Researcher: The site's most distinctive residue is an arginine at the end of a target helix, with binder backbone gathered around it. The target is bacterial D,D-heptose 1,7-bisphosphate phosphatase, and the starting design is a 77-residue minibinder.

Target: MKVVVLDRDGVINEDSDEFIKSPEEWVAIEGSLEAITRLNHAKVKVFIASNQSGIARKLLDYDVLNQIHRKMLSELARCGGHLDGIFICPHLKGECRKPNPGMLAEIEQRCGLSLKQAPMIGDSLRDIEAALAYGLEPILVQTGNGSVTSRSTQLPRDLLVFEDLAEAANFLLARSSN

Starting binder: EDVIELLIRGIFNGFYESPSFLHFTKVFLMEMGGYSEEEAKRLKKKFEEFWEEHGEEVKKLNINEIRKKLEEFFGSQ

Here is the predicted structure of the unmutated complex.
């Protein structure tokens, strides 16, 4: 395993029905930052692919988004971790917006890594669909909207489902070491 | 960590549409790279010169092409 793609909201940080609009509203899910650090130590590249339509809705701008990501990156750095890239879609619709796979194509093109069969970890049906559309392995976590998503009749029968990112990362790292 | 790899990471963790992107570079160097404020300020100034000359091109390049451009620019100074 060389690369993992993560959703942000509901996977790394607590989700919000009203969007994450300031650094104060961004709160790491327990264990998520440590999970990223473990992936880093295993030499796994870690990317974010996140829908951020709050930009198009004028609920936040890129300066505020940078402040949110600075908080996330600083807290991750205190755990000894990092992110290899953060990709967002600011639009209400279009090729970059999940379930369309445009952010995945951009990650692959710009970072020089094949995403074929790479894990993509999300909390929503859009994440699962984006992964399938671009040939990634979808993984569902039950944080954020994931428990509601897990009840959907549209999910693949053999979908891997975990309680949170920490559990998913442990599984993936154990599978790779064999 | 090599300053070139840190700048590459900063590029891929930053947002080009933001007027504060270049200010983010200094903060990134200090908080993620452990540079002193004086060193980060000097590196940020050099990176601003790079971005003024190459920034539009860099938005379309892959990581290996970006690394090469940064190495040439920082190595020539």
């Amino acid at each position: 395993m060389k690369v993992v793609v993560l959703d942000r909201d509901g996977v790394i940080n607590e989700d919000s029905d009203e969007f994450i609009k300031s650094p104060e509203e961004w709160v790491a899910i327990e264990g998520s930052l440590e999970a990223i650090t473990r992936l880093n130590h295993a030499k796994v590249k870690v990317f974010i692919a996140s829908n951020q339509s709050g930009i198009a809705r004028k609920l936040l701008d890129y300066d505020v988004l940078n402040q949110i990501h600075r908080k996330m990156l600083s807290e991750l750095a205190r755990c000894g971790g990092h992110l290899d890239g953060i990709f967002i879609c600011p639009h209400l619709k279009g090729e970059c917006r999940k379930p369309n796979p445009g952010m995945l194509a951009e990650i692959e093109q710009r970072c020089g890594l094949s995403l074929k069969q790479a894990p993509m970890i999300g909390d929503s049906l859009r994440d699962i669909e984006a992964a399938l559309a671009y040939g990634l392995e979808p993984i569902l976590v039950q944080t954020g909207n994931g428990s509601v998503t897990s009840r959907s009749t549209q999910l693949p029968r053999d979908l891997l489902v975990f309680e949170d990112l920490a559990e998913a990362a442990n599984f993936l790292l154990a599978r790779s070491s064999n | 960590e090599d300053v070139i790899e840190l700048l590459i990471r900063g590029i891929f963790n930053g947002f080009y549409e933001s007027p504060s992107f270049l200010h983010f570079t200094k903060v990134f160097l200090m908080e993620m790279g452990g540079y002193s404020e004086e060193e980060a300020k000097r590196l940020k100034k050099k990176f601003e010169e790079f971005w003024e000359e190459h920034g539009e091109e860099v938005k379309k390049l892959n990581i290996n092409e970006i690394r090469k451009k940064l190495e040439e620019f920082f190595g020539s100074q």

Modeller: That arginine is the target's R110. The site also takes in a strand around I86 and a helical face running from Y62 to A77. All structures and binding effects here are computational predictions, with no experimental measurements behind them.

Researcher: The first step is R9N, F24D and N62W. The binder's R9 rests on the target's H82, F24 on R70, and N62 on R110. How does predicted affinity compare with the baseline, the best design so far?

Modeller: It falls far short, and no reliable binding arrangement emerges. Shortening one side chain, charging an aromatic position and crowding a loop could each contribute.

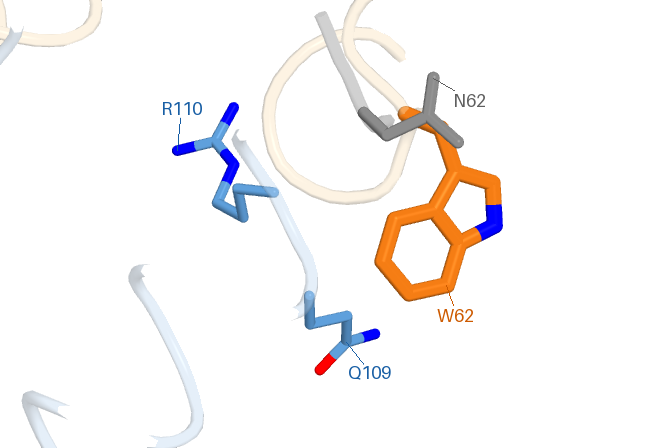
N62W overlaid on the earlier pose near Q109 and R110, with the old side chain gray, the new one orange and target residues blue. Dashes in these pictures mark polar contacts in a single prediction; the discussion ignores those that don't recur across predictions.

Researcher: The binder's F12 pairs backbone to backbone with the target's I86 and lies against F87 and R110. Were it to carry F12N, how would it fare?

Modeller: Likely worse than the baseline. N12 keeps the pairing and adds hydrogen bonds to R110 and the D84 backbone, but leaves F87, while the binder's I63 leaves C111. The new polar bonds apparently don't repay the lost nonpolar contact.

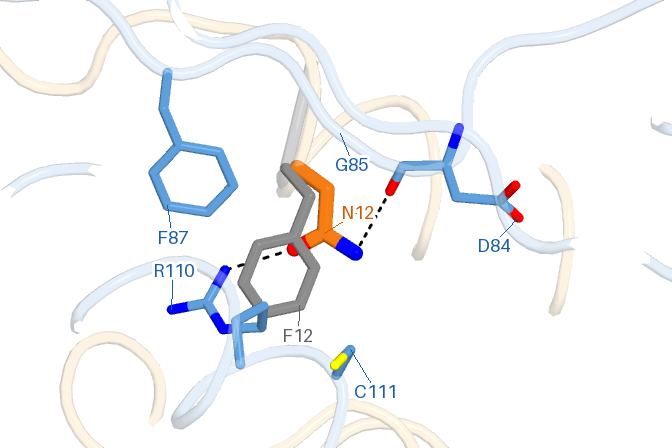
F12N beside the target's D84, F87, R110 and C111.

Researcher: The binder's F15 touches the target's Y62, L65, N66, H69 and I88. E31 forms a salt bridge with R70 and a hydrogen bond with S74, and M32 covers L73 and S74. Briefly: F15T, E31V, M32I and binding?

Modeller: They impair predicted binding. T15 reaches only Y62 and N66, while V31 and I32 just graze A77. These short, branched side chains probably lack the reach, and the salt bridge goes too, but their shares can't be separated.

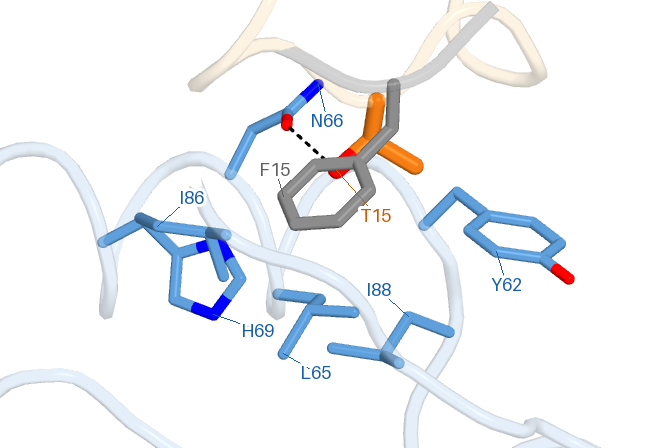
F15T among the target's Y62, L65, N66, H69 and I88.

Researcher: How does N13K, E31N, I63D compare? The binder's N13 sits against the target's L73 and I86 and hydrogen-bonds to the L83 backbone. E31 pairs with R70, and I63 bonds backbone to backbone with R110 while touching C111.

Modeller: It is predicted to fall far short, with no dependable placement on the target. Two charges arrive beside nonpolar surfaces and the salt-bridging charge leaves, any of which might be costly.

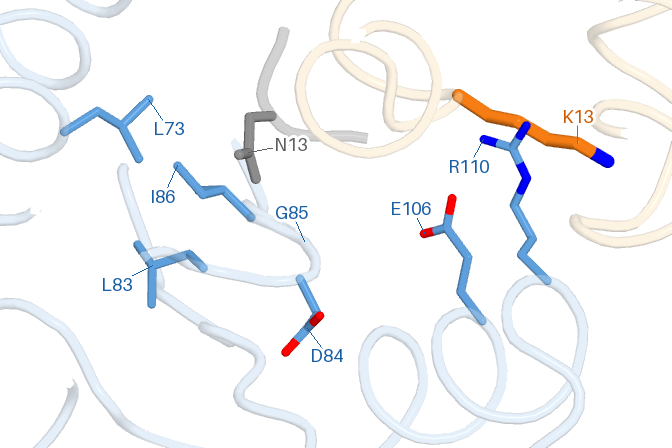
N13K overlaid on the earlier pose near the target's L73, L83 and I86.

Researcher: Suppose those same binder positions, at the target's L83, R70 and C111, carried N13F, E31Y and I63V?

Modeller: Likely far worse, again without a trustworthy pose. No charge is added, so unwanted charge can't be the whole story. Phenylalanine cannot make asparagine's side-chain hydrogen bond, and tyrosine cannot replace the salt bridge.

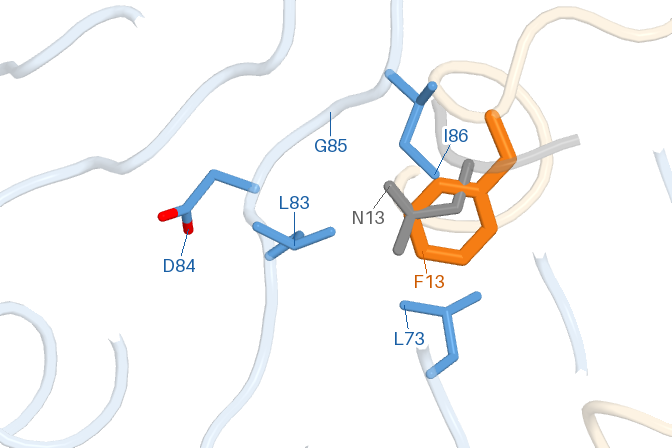
N13F beside the target's L73, L83 and I86.

Researcher: The binder's I66, in its fourth helix, only brushes the target's R110. I66H and binding?

Modeller: It severely impairs predicted binding. H66 still brushes R110, and the binder's V58 loses its backbone hydrogen bond to that arginine. The contacts hardly explain so large a drop. Perhaps isoleucine supports the binder's own fold there.

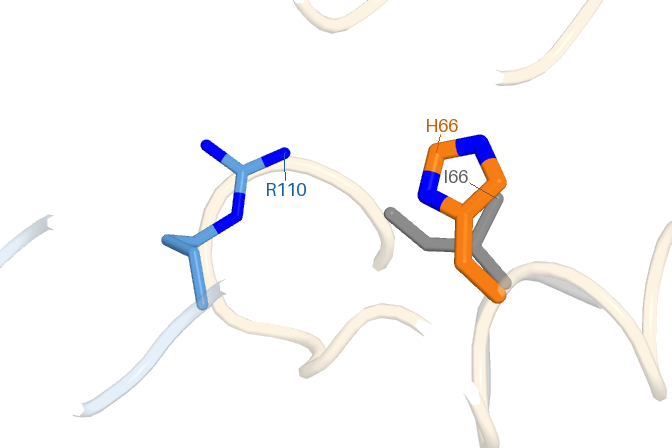
I66H near the target's R110.

Researcher: Next come N13K, S18F and I66L. The binder's N13 bonds to the target's L83, S18 touches Y62 and bonds to D63, and I66 skims R110. How does the variant compare?

Modeller: Its predicted affinity is far below the baseline's, and its position on the target is unresolved. Two small hydrogen-bonding residues become large ones, which may spoil the fit, though the leucine can't be cleared either.

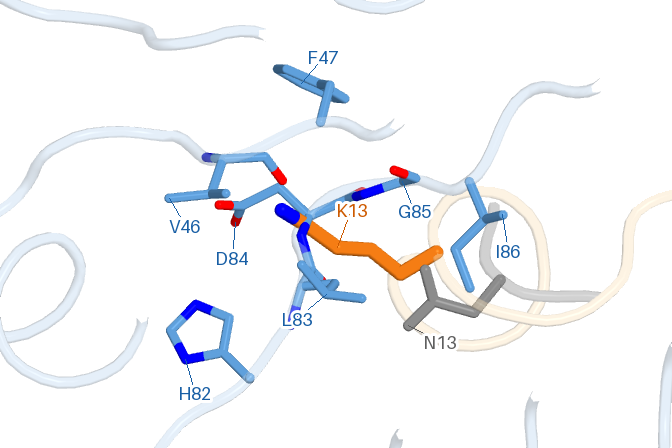
N13K overlaid on the earlier pose near the target's H82, L83, D84 and I86.

Researcher: What if the binder carried N13R, F15Q and E31N, changing its contacts with the target's L83 backbone, the Y62 patch and R70?

Modeller: Likely far worse, with no credible pose. Every variant replacing N13 has fared this way, suggesting that a compact polar residue suits that spot. Each carried other substitutions, however, so this remains an inference.

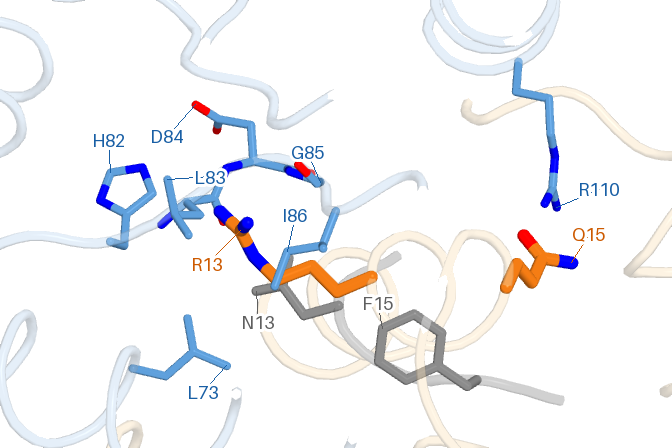
N13R and F15Q overlaid on the earlier pose near the target's L73, L83 and I86.

Researcher: The binder's loop residue E17 leans on the target's Y62. E17N and binding?

Modeller: Essentially no predicted effect, so the baseline stays. N17 keeps that contact, and the binder's K59 gains a backbone hydrogen bond to R110. The negative charge seems dispensable.

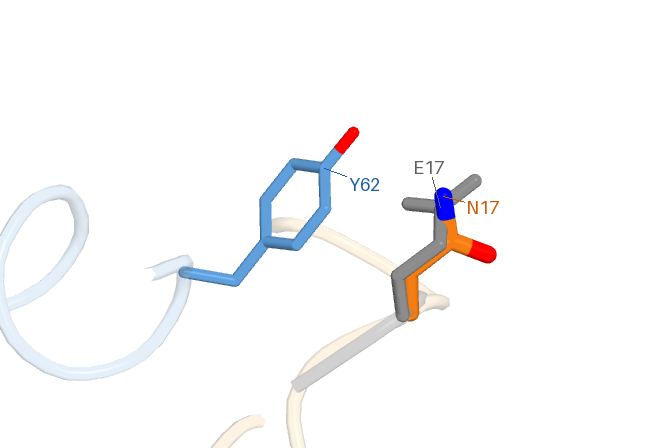
E17N beside the target's Y62.

Researcher: How does F15M compare? The binder's phenylalanine spans the target's Y62, L65, N66, H69 and I88.

Modeller: It is predicted to outperform the baseline, and is carried forward. M15 gives up I88 but keeps the rest, and its backbone now hydrogen-bonds to N66. A long, flexible side chain may let the loop settle better than a rigid ring does.

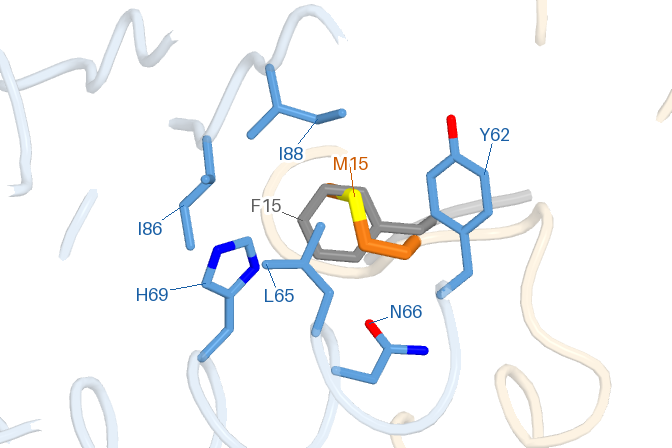
F15M among the target's Y62, L65, N66, H69 and I88.

Researcher: The binder's S18 now touches the target's Y62 and hydrogen-bonds to D63 and N66. How would S18D fare?

Modeller: Likely far worse. D18 still touches N66 but puts a negative charge next to D63. The binder's M15 also loses Y62, L65 and its bond to N66. Repulsion, replacing a hydroxyl's hydrogen bond, probably displaces the loop.

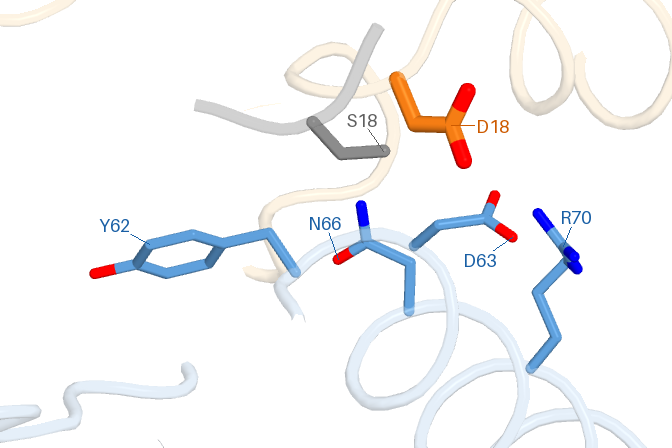
S18D near the target's Y62, D63, N66 and R70.

Researcher: The binder's G14 grazes the target's N66, M15 occupies the Y62 patch, and M32 lies on L73 and A77. G14L, M15Q, M32Q and binding?

Modeller: They improve predicted binding, and all three enter the baseline. L14 still only grazes N66. Q15 keeps Y62, L65 and the N66 bond, leaves H69, and hydrogen-bonds to the I86 backbone. Q32 touches L73 and bonds to its backbone. The binder's F24 also shifts from L73 toward N66 and Q67.

Glutamine offers methionine-like reach with a polar tip, which plausibly suits both spots, though no substitution earns the credit alone. Q15 also appeared with N13R and E31N, so that earlier loss may have come from its companions.

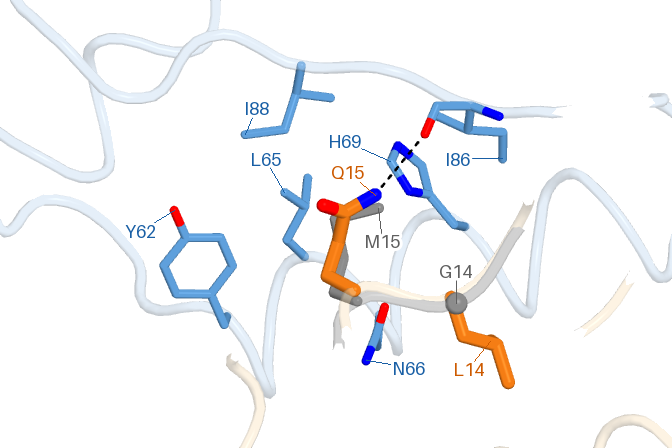
M15Q and G14L near the target's Y62, L65, N66 and I86.

Researcher: The backbone of the binder's K60 hydrogen-bonds to the target's Q109. How does K60R compare?

Modeller: The prediction matches the baseline closely, and K60 stays. R60 loses that bond and only skims R110, so the bond seems to contribute little.

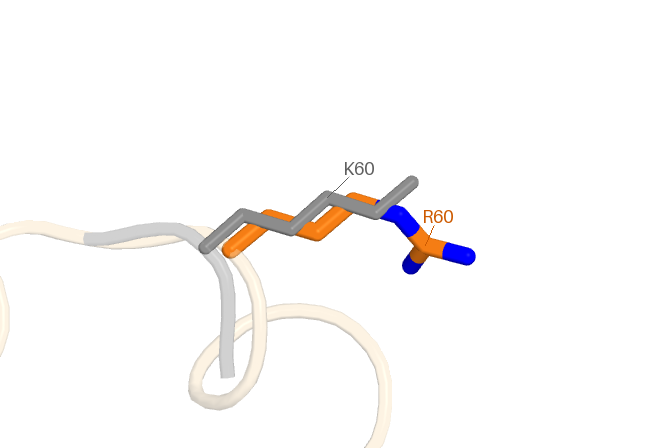
K60R, with no target residue close enough to be drawn.

Researcher: The binder's L61 bonds to the target's R110 through its backbone. How would L61M fare?

Modeller: Likely on par with the baseline, which is unchanged. M61 makes the same bond, as expected when the main chain supplies the contact and the side chains are similar.

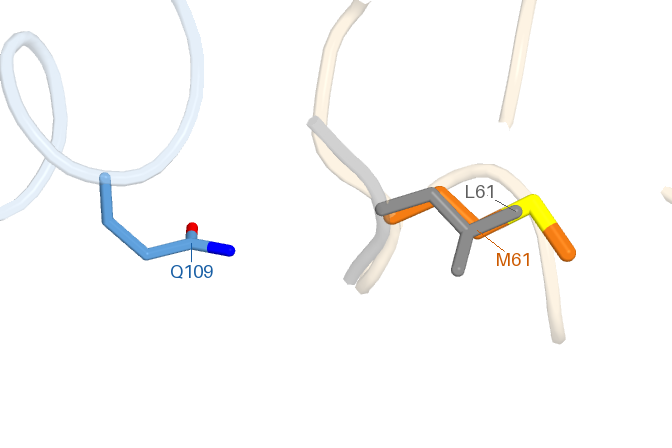
L61M near the target's Q109.

Researcher: The binder's V27, in its second helix, presses against the target's R70. V27A and binding?

Modeller: It impairs predicted binding. A27 scarcely reaches R70, and added contacts from the binder's F12 to F87 and C111 don't compensate. Valine probably helps by covering the nonpolar stretch of the arginine's side chain.

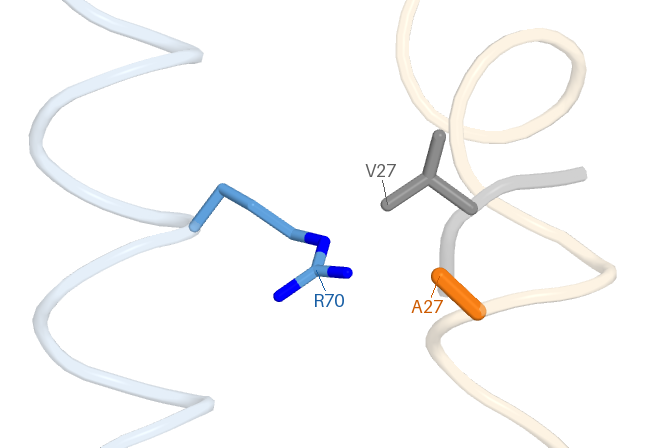
V27A beside the target's R70.

Researcher: How does Q15N, Q32F, I63V compare? The binder's Q15 reaches the target's Y62, L65, N66 and I86, Q32 bonds to the L73 backbone, and I63 meets R110 and C111.

Modeller: It is predicted to fall short. N15 retains Y62 and the N66 bond but loses L65 and I86. F32 spreads over L73, S74 and A77 without the hydrogen bond, while V63 preserves isoleucine's contacts. The binder's F28 also leaves L73. Lost reach at 15 would echo the threonine variant, but it isn't isolated.

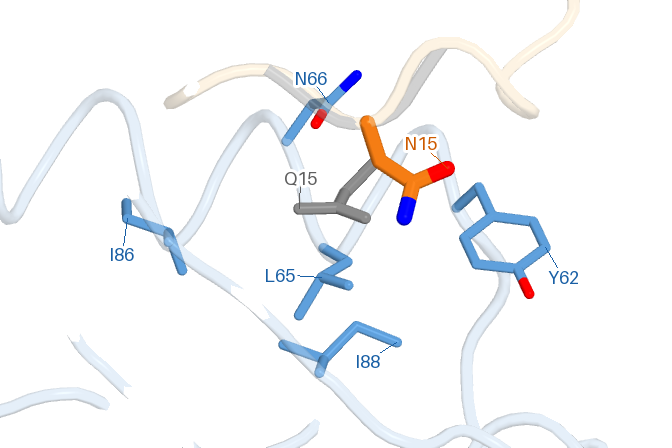
Q15N near the target's Y62, L65, N66 and I86.

Researcher: Suppose the binder carried S18Y, S20N and Q32F? Its S18 touches the target's Y62 and bonds to D63, the S20 backbone also bonds to D63, and Q32 holds L73.

Modeller: Likely worse. Y18 finds no stable contact, N20 just grazes Y62 and N66, and F32 again trades its hydrogen bond for broader coverage. The binder's Q15 loses Y62, L65 and its N66 bond. Losing the D63 anchor may loosen the loop, although F32 could share the blame.

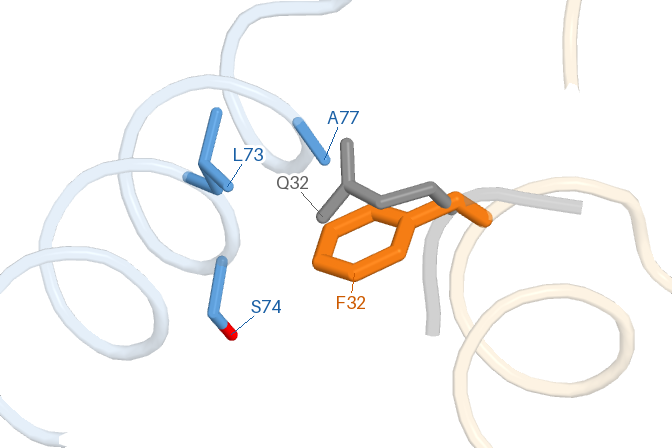
Q32F against the target's L73, S74 and A77.

Researcher: Which design comes out best overall?

Modeller: The one carrying G14L, F15Q and M32Q relative to the start, reached by way of F15M. It is predicted to bind far better than the starting design, and its modelled interface is confident.

Final binder: EDVIELLIRGIFNLQYESPSFLHFTKVFLMEQGGYSEEEAKRLKKKFEEFWEEHGEEVKKLNINEIRKKLEEFFGSQ

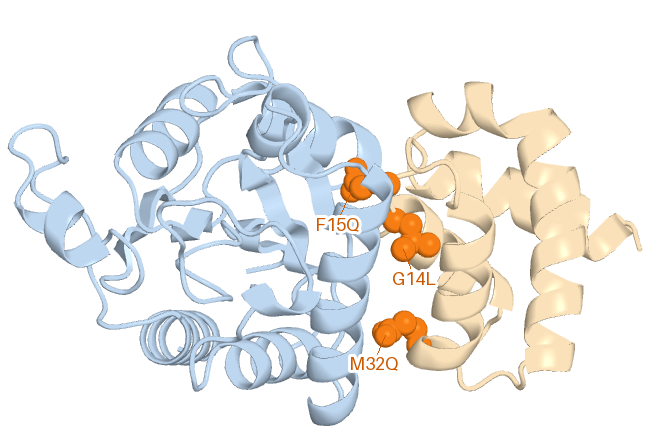
The final complex, with the target pale blue, the binder pale orange and side chains that differ from the start as orange spheres.

Researcher: So what does this target want from a binder?

Modeller: The predictions favor backbone hydrogen bonds to the target's R110 from binder residues 58 to 63, with I66 retained nearby. Along the target's strand, they favor aromatic F12 pairing with I86 and, less certainly, compact N13 bonding to L83.

On the helical face, they favor a long, flexible side chain at binder position 15, methionine or glutamine, and a small hydrogen-bond donor at 18 facing the target's D63. Around R70 they favor V27's nonpolar bulk and probably E31's negative charge, with Q32 reaching the L73 backbone. Binder positions 17, 60 and 61 tolerate the modest changes tried.

The clearest things to avoid are a negative charge at 18, histidine at 66, asparagine at 12 and alanine at 27. Large residues at 13 or 18, short ones at 15 and phenylalanine at 32 also look unfavorable, though those predictions all come from combined substitutions.